Researcher: A leucine near the end of a helix sits at the centre of this site, on a helix-turn-helix domain-containing protein from Burkholderiaceae. The binder is an antibody Fv, numbered sequentially along each chain.

Target: MLETHMSCVYGKRPNMSSVGARLREERRRLGLTQDQLALIAGVTRRAQTRYETDANSASSAYFSAIAEVGIDVLYVLTGRRAIPVQATLSEEELALLDNYRHSSREDQAAMRRMGLAMSKQTSEKKRNGTTGGA

Starting design: VH: EVQLVQSGAEVKKPGSSVKVSCKASGGTSSSLYASWVRQAPGQGLEWMGVINTTEGLTNYAQKFQGRVTITADESTSTAYMELSSLRSEDTAVYYCARDFGRPSFPELAYWGQGTLVTVSS VL: NFMLTQPHSVSESPGKTVTISCTRSSGSITSNKVQWYQQRPGSAPTTVIYENSKRPSGVPDRFSGSIDSSSNSASLTISGLKTEDEADYYCQSFDVSTGSAVFGGGTKLTVL

The predicted pose of the binder on its target:
């Protein structure tokens, strides 16, 4: 996995619970106590509790810190989860991508040429009178 | 330049306690965390716990829960680790470490010189 | 909770390049940043790599760190080996489920 190239899509509907409730949900998903997450974020346990009950708003510095340990900050703030594009791919598609990534530059180019040629063949079959897609 | 100076070596009897200090100097006011790591003779590094030195929150490795207490005195830039109910397998060099002062969890950037604690009858 | 596995020892000649691996047993190596520490005999550890690939001031650029998500591992690479590089090397990452730092078992580098 390259850190810099992860792509995501958003889920269909936002969770309509509060920011604090979603923050608590994410903390519990990771198995962290309020003390542990507060420690990670550099805040007091009291501050952490108040963020989770919507008594206070947390700073951008706070959200930056907790993102480092896997809190889905976008979900906490918006109610929408980011879904990695890889999670939308079939097992066969993931295997093909893995094979491509582990091939030489020369072989990758050959794979791209083959893929293009085969996709053109499929498109021409559709144009030549097959009814309906699939 | 951050420097961490620890208290001197100690010889302890089984069942007693030891408290090791770690004083930071040289621009450490931005550092948020102090961690304690030990190393038994011929062995690897073993994390014991961490404190947020401003807020006082701690987290300890489960192995040491109930025996270790980590504290900090921000006014003197000093962190402390106390280990109770000592046994011979607690013989080790004890290190403190401090972070680079970033908002993320500490990366053990600066290390003290180590304190040898020997537990023998 | 997870373990970080390192080879027990590696050796290589002066001037050559060595790579020390650090494999994470469960969960992704990319979930948390990886640090590398050098410990010469009788000395405290010092940080040579933090945040996967960054060098503290004073660490020569022949030390480099990388992540390989396909093998779920981190690597420390030391090029242009010098005799003073002979030391123990530890990788370290963060275990979110316990809120704890996790060290690899250490690798003894011998420069022959």
């Amino acid at each position: 996995m390259l850190e810099t190239h992860m792509s995501c899509v958003y889920g269909k509907r936002p969770n309509m619970s509060s920011v604090g409730a979603r923050l608590r949900e994410e903390r519990r998903r990771l198995g962290l106590t309020q003390d542990q997450l507060a420690l990670i974020a550099g805040v007091t346990r009291r501050a952490q509790t108040r963020y989770e009950t919507d008594a206070n708003s947390a700073s951008s510095a706070y959200f930056s810190a907790i993102a480092e340990v896997g809190i889905d900050v976008l979900y906490v703030l918006t109610g929408r989860r980011a879904i990695p594009v890889q999670a939308t791919l079939s097992e066969e598609e993931l295997a093909l991508l893995d094979n491509y990534r582990h091939s030489s530059r020369e072989d990758q180019a050959a794979m791209r040429r083959m893929g293009l040629a085969m996709s053109k063949q499929t498109s021409e079959k559709k144009r030549n009178g097959t009814t309906g897609g699939a | 330049e951050v420097q961490l100076v620890q208290s001197g070596a100690e010889v302890k009897k089984p069942g007693s306690s030891v408290k090791v200090s770690c004083k930071a100097s040289g621009g450490t006011s931005s550092s948020l965390y102090a961690s304690w790591v030990r190393q038994a003779p011929g062995q690897g590094l073993e994390w014991m716990g961490v404190i947020n030195t401003t807020e006082g929150l701690t987290n300890y490795a489960q192995k040491f829960q109930g025996r270790v207490t980590i504290t900090a005195d921000e006014s003197t830039s000093t962190a402390y680790m106390e280990l109770s109910s000592l046994r011979s397998e607690d013989t080790a060099v004890y290190y403190c470490a401090r972070d680079f002062g970033r908002p993320s969890f500490p990366e053990l950037a600066y290390w003290g010189q180590g304190t040898l604690v020997t537990v023998s009858s | 909770n997870f373990m970080l596995t390192q080879p027990h020892s590696v050796s290589e000649s002066p001037g050559k390049t060595v790579t020390i691996s650090c494999t994470r047993s469960s969960g992704s190596i990319t979930s948390n940043k990886v640090q590398w520490y050098q410990q010469r005999p009788g000395s405290a550890p010092t940080t040579v790599i933090y945040e996967n690939s960054k060098r503290p001031s004073g660490v020569p650029d022949r030390f480099s760190g990388s992540i390989d998500s396909s093998s779920n591992s981190a690597s420390l690479t030391i090029s242009g080996l010098k005799t003073e590089d002979e030391a123990d090397y530890y990788c370290q990452s963060f275990d979110v489920s316990t809120g704890s730092a996790v060290f690899g078992g250490g690798t003894k580098l011998t420069v022959l």

Modeller: Every structure and binding effect here is computed, and none of these antibodies has been made or assayed. That leucine, target L39, lies against heavy Y33 and L57, while the light chain's CDR-L3 covers target L30, L32, I40 and V69. Each mutant is compared with the parent, the best design so far.

Researcher: What does heavy E55N/F105I do?

Modeller: It is predicted to bind far more tightly and becomes the parent. In CDR-H2, E55 rests against target V43 and T44; asparagine keeps the T44 contact and hydrogen-bonds to the V43 backbone. In CDR-H3, F105 packs against target I40, whereas isoleucine only grazes target E68. The new hydrogen bond plausibly helps, but neither substitution is isolated.

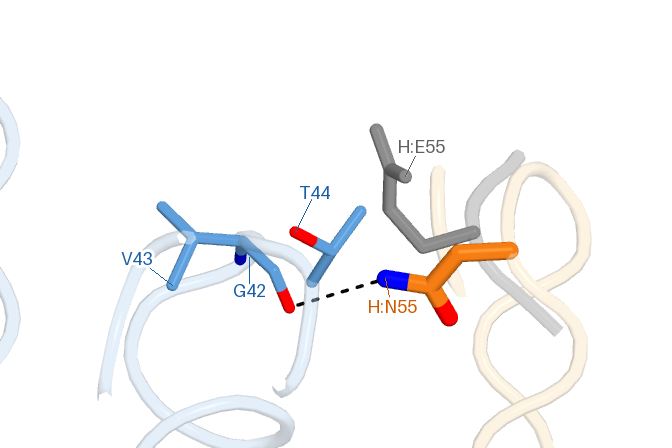
Heavy E55N beside target G42, V43 and T44, with the old side chain gray, the new one orange and target residues blue. The close-ups each come from a single predicted structure, whose polar contacts are dashed; the description keeps to bonds found in a majority of the models.

Researcher: And heavy L32D/N59L?

Modeller: Predicted affinity is much lower. In the parent, heavy L32 brushes target G42, and heavy N59 brushes target Q36 and L39. The mutant has no reliable pose, and those faint contacts do not explain the loss.

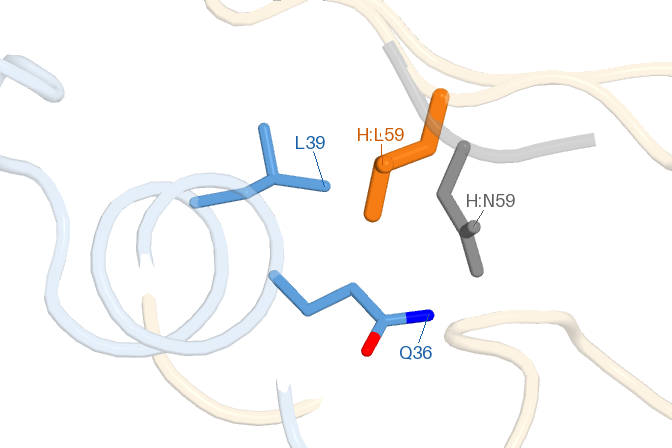
Heavy N59L with target Q36 and L39.

Researcher: What about heavy T58F with light S97Y?

Modeller: The pair is predicted to diminish binding sharply. Heavy T58 skims target L39, and light S97 skims target L30 and G31. Aromatic rings may crowd these edges, though the mutant's placement is too uncertain to tell.

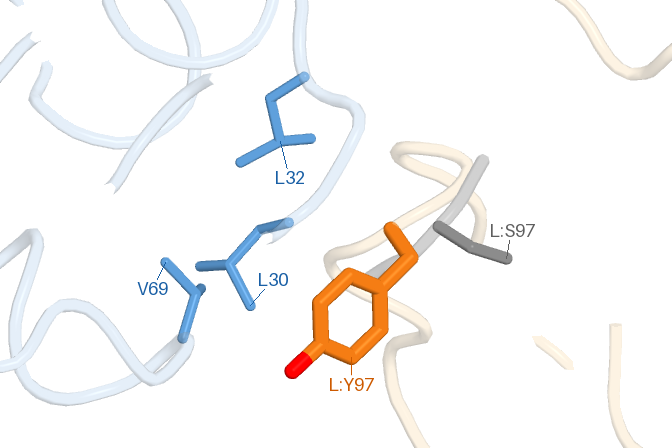
Light S97Y, overlaid on the parent's pose, with target L30, L32 and V69.

Researcher: How does light V96W/S97N fare?

Modeller: It is predicted to bind much more weakly, with no dependable pose. Light V96 nestles against target L30, L32 and V69, while light S97 is peripheral. Tryptophan may overfill that hydrophobic patch, but the asparagine could also contribute.

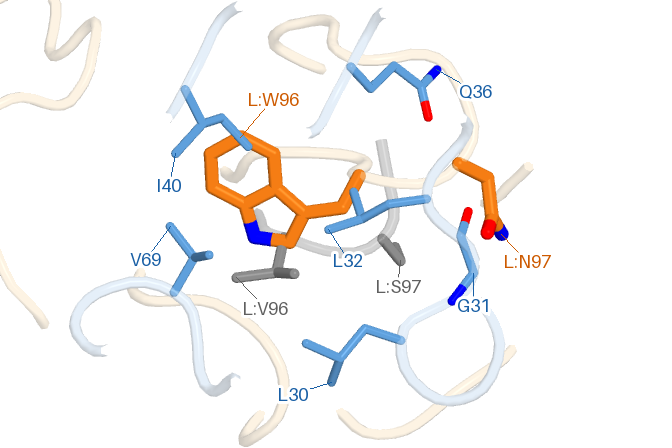
Light V96W/S97N with target L30, G31, L32, Q36, I40 and V69.

Researcher: What happens with heavy P106K?

Modeller: The modelled interface deteriorates badly. This CDR-H3 proline has no persistent target contact, and the lysine mutant cannot be placed reliably. Proline restricts the backbone, so the effect may involve loop shape.

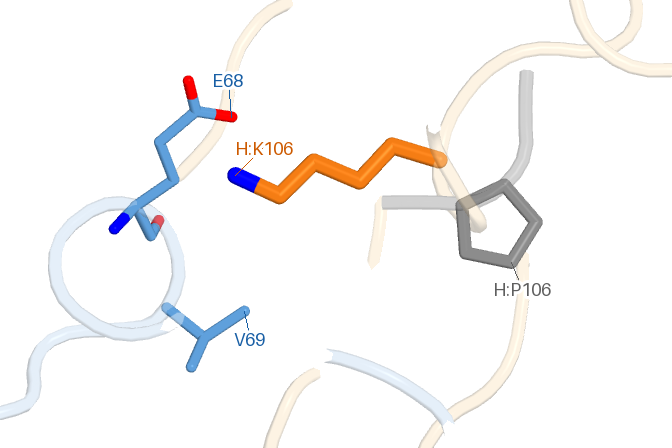
Heavy P106K, overlaid on the parent's pose, with target E68 and V69.

Researcher: And heavy Y33F/T58Y?

Modeller: Predicted affinity is far lower, and the pose is unresolved. In CDR-H1, Y33 packs against target L39 and hydrogen-bonds to the backbone of L39 and I40. Phenylalanine lacks the hydroxyl for such bonds, a likely cost, although enlarging heavy T58 beside target L39 may also matter.

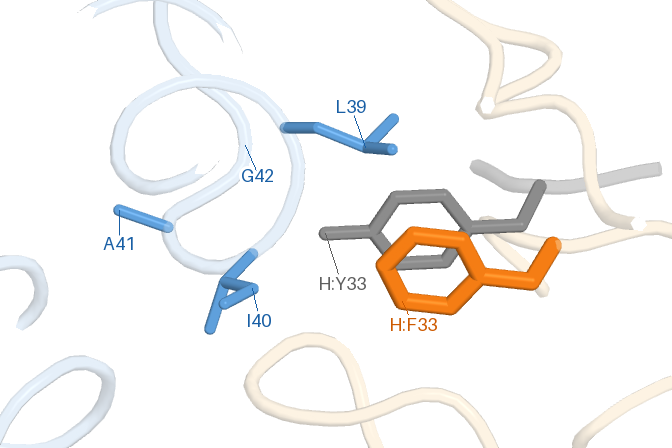
Heavy Y33F with target L39, I40, A41 and G42.

Researcher: What does light V96F/T98A give?

Modeller: It is predicted to bind far more weakly, without a convincing pose. A ring replaces the compact valine against target L30, L32 and V69, and alanine replaces a threonine that grazes target Q36. Either could be responsible.

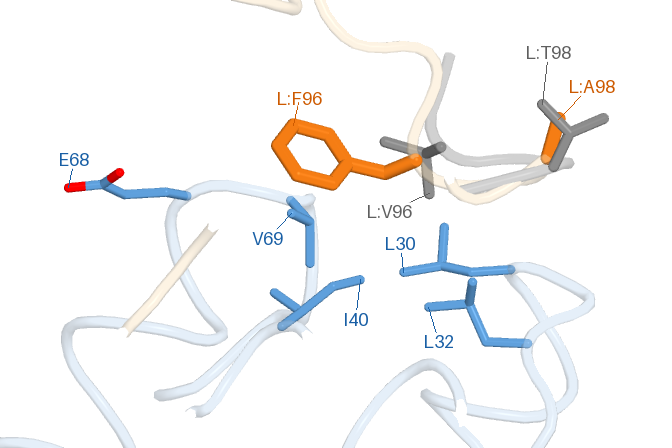
Light V96F/T98A, overlaid on the parent's pose, with target L30, L32, I40, E68 and V69.

Researcher: How about heavy R102Y?

Modeller: This substitution is predicted to diminish binding greatly. The CDR-H3 arginine only brushes target A41 and G42, and the mutant has no clear placement. Charge or flexibility may matter, but the contacts leave the cause open.

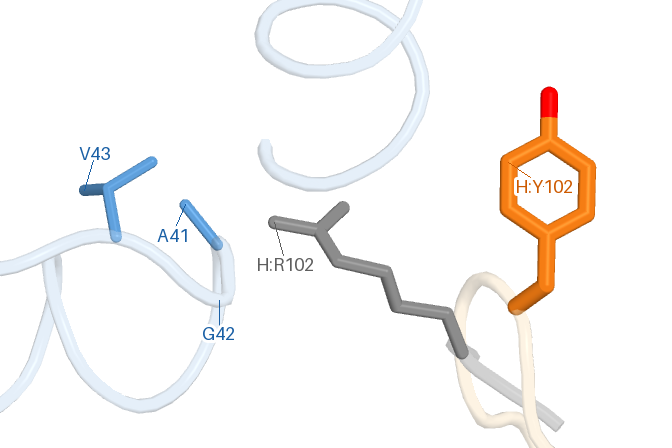
Heavy R102Y, overlaid on the parent's pose, with target A41, G42 and V43.

Researcher: And light T30G/V96I?

Modeller: The modelled interface deteriorates severely, leaving no trustworthy pose. Light T30 has no lasting target contact, but glycine could loosen CDR-L1. Isoleucine adds a carbon where valine meets target L30, L32 and V69, and might fit less well.

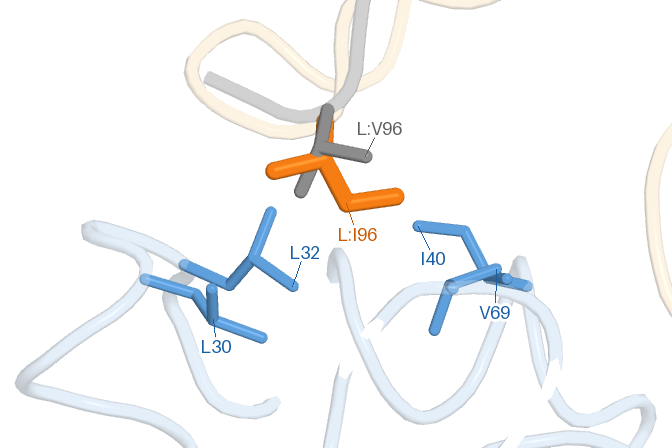
Light V96I with target L30, L32, I40 and V69.

Researcher: What about heavy P106K with light G99V?

Modeller: Together they are predicted to boost binding greatly, and both carry forward. Neither old residue steadily touches the target. Now heavy K106 hydrogen-bonds to the target E68 backbone, and light V99 packs against target Q36 and I40. The pose shifts, bringing heavy I105 onto target L39 and I40 and taking light F94 off I40. Since P106K alone fares poorly, the valine makes the difference here, perhaps by supporting a pose that accommodates lysine. Its effect without lysine is unknown.

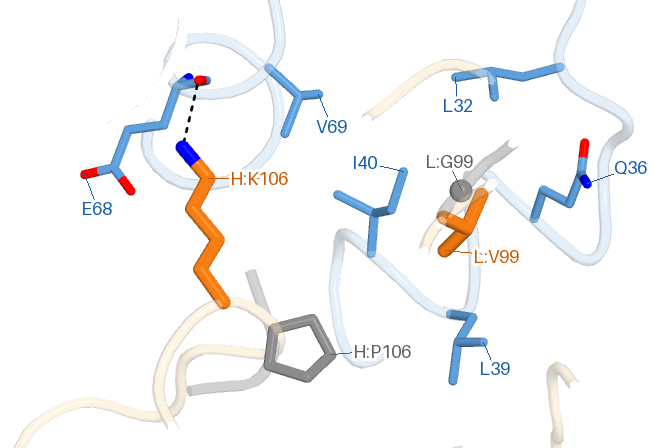
Light G99V and heavy P106K with target L32, Q36, L39, I40, E68 and V69.

Researcher: What does heavy N52G/R102L do?

Modeller: Predicted affinity is about the same, so the parent stays. Heavy N52 skims target L39, G42 and V43; glycine skims only L39. Leucine gives up the salt bridge that heavy R102 now makes with target E68. Heavy N55 gains packing against target V43, while heavy L32 loses it against target G42. These changes may offset one another.

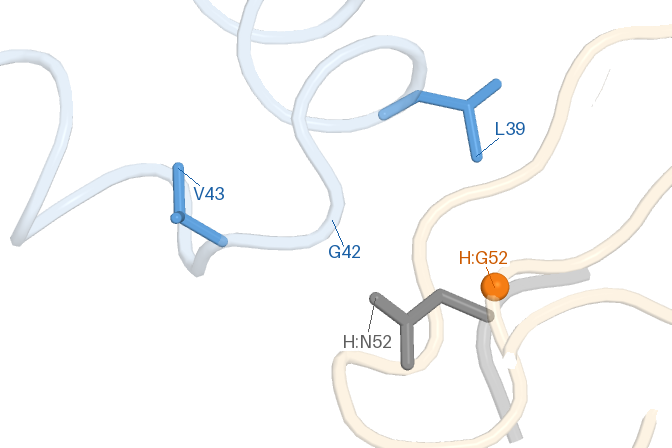
Heavy N52G with target L39, G42 and V43.

Researcher: And heavy I105F?

Modeller: It is predicted to bind more tightly and becomes the parent, restoring the starting residue. Both side chains lie against target L39 and I40, but the broader ring may cover them better. The gain comes despite lost backbone hydrogen bonds from heavy Y33 to target I40 and from heavy K106 to target E68.

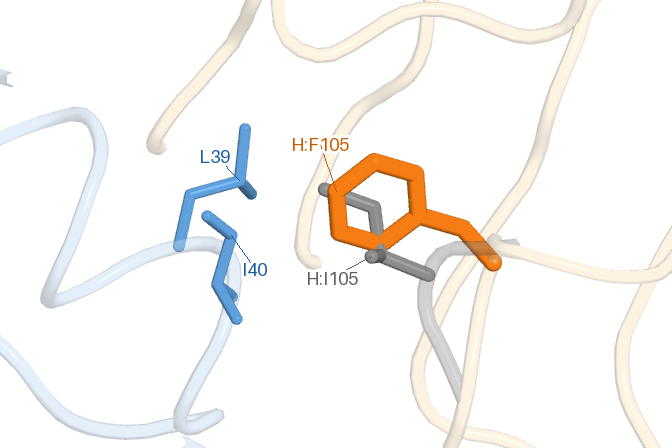
Heavy I105F with target L39 and I40.

Researcher: How does heavy N55Q with light V96I fare?

Modeller: Predicted affinity is much lower. Glutamine packs against target V43 and T44 but loses asparagine's bond to the V43 backbone, perhaps because its amide reaches too far. Light I96 touches target V69 as valine does, and heavy Y33 regains its bond to target I40. The lost bond is a plausible cause, though isoleucine may share the blame.

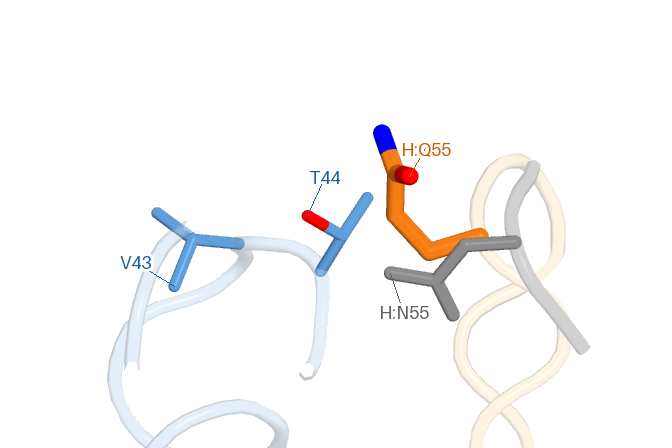
Heavy N55Q with target V43 and T44.

Researcher: What about heavy Y33L/F105Y?

Modeller: It is predicted to bind far more weakly, with no settled pose. Leucine cannot reproduce heavy Y33's hydrogen bonds, now to the backbone of target L39 and G42. F105Y adds a polar hydroxyl to the ring covering hydrophobic target L39 and I40. Both could be costly.

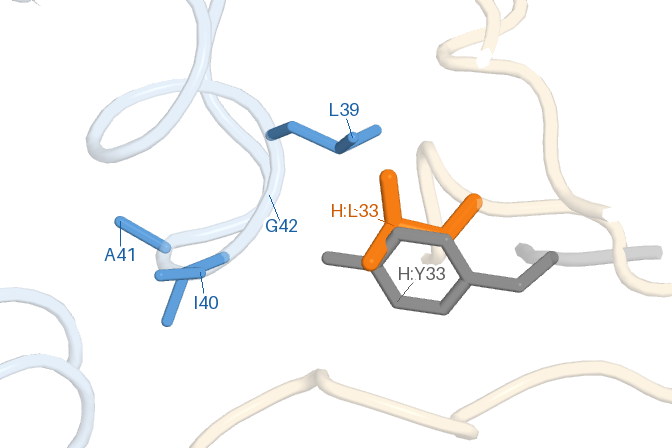
Heavy Y33L with target L39, I40, A41 and G42.

Researcher: And heavy L57F?

Modeller: The modelled interface deteriorates sharply. The CDR-H2 leucine lies along target D35, A38 and L39, whereas phenylalanine meets D35 and R45. The rigid ring apparently cannot follow the helix surface as leucine does.

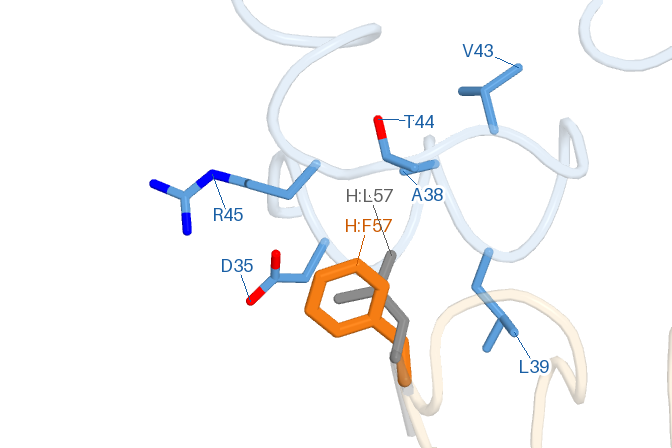
Heavy L57F with target D35, A38, L39, V43, T44 and R45.

Researcher: What happens with heavy N52S?

Modeller: It is predicted to diminish binding greatly. Asparagine grazes target L39 and G42, and serine only L39. That hardly explains the drop, since glycine, paired with heavy R102L in an earlier parent, also loses the G42 contact with little net effect.

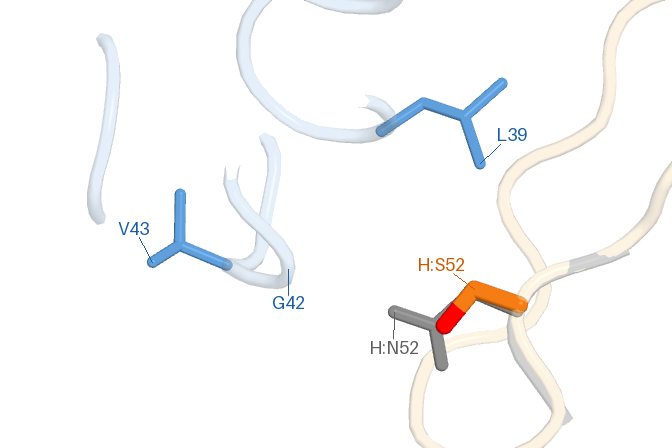
Heavy N52S with target L39, G42 and V43.

Researcher: And light V96W/V99Y?

Modeller: Predicted affinity is far lower, and no reliable pose emerges. Light V96 sits against target V69, and light V99 against target Q36 and I40. Large aromatics may not fit at one or both positions.

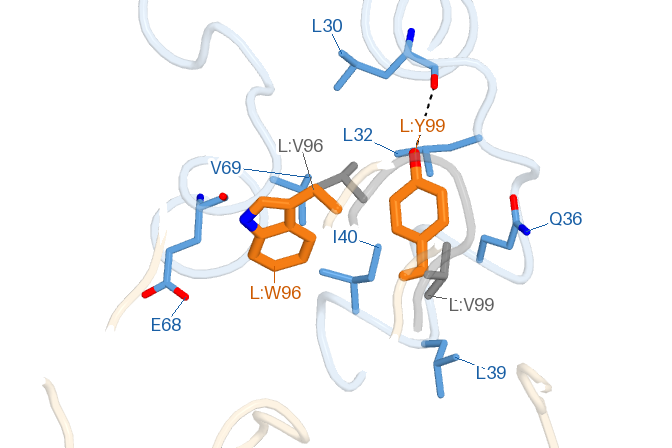
Light V96W/V99Y with target L30, L32, Q36, L39, I40, E68 and V69.

Researcher: Which design ranks highest overall?

Modeller: The one carrying heavy E55N/P106K and light G99V. It has a confidently modelled interface and is predicted to bind far more tightly than the start.

Final design: VH: EVQLVQSGAEVKKPGSSVKVSCKASGGTSSSLYASWVRQAPGQGLEWMGVINTTNGLTNYAQKFQGRVTITADESTSTAYMELSSLRSEDTAVYYCARDFGRPSFKELAYWGQGTLVTVSS VL: NFMLTQPHSVSESPGKTVTISCTRSSGSITSNKVQWYQQRPGSAPTTVIYENSKRPSGVPDRFSGSIDSSSNSASLTISGLKTEDEADYYCQSFDVSTVSAVFGGGTKLTVL

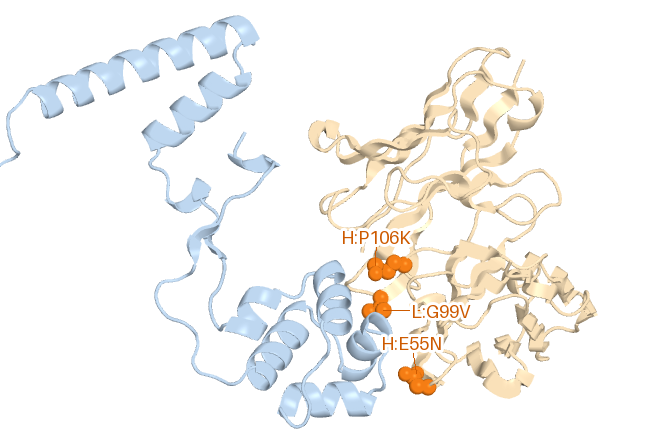
The whole final complex, with the target pale blue, the binder pale orange and side chains that differ from the start as orange spheres.

Researcher: What does this target want from a binder?

Modeller: The predictions favor hydrophobic cover for target L39 and I40, with leucine at heavy 57 and phenylalanine at heavy 105. Nearby, they favor hydrogen bonds to exposed target backbone: tyrosine at heavy 33 for L39 and G42, and asparagine at heavy 55 for V43. Compact valines suit light 96, which joins light F94 against target V69, and light 99, against target Q36 and I40. Heavy R102 and K106 form salt bridges with target E68, although the lysine is favored only alongside light V99, and the arginine's bridge may be dispensable.

They disfavor heavy L57F, N52S and R102Y, each seen alone. More tentatively, because the evidence comes from paired substitutions, they argue against removing the heavy Y33 hydroxyl, lengthening heavy N55 or enlarging either light-chain valine.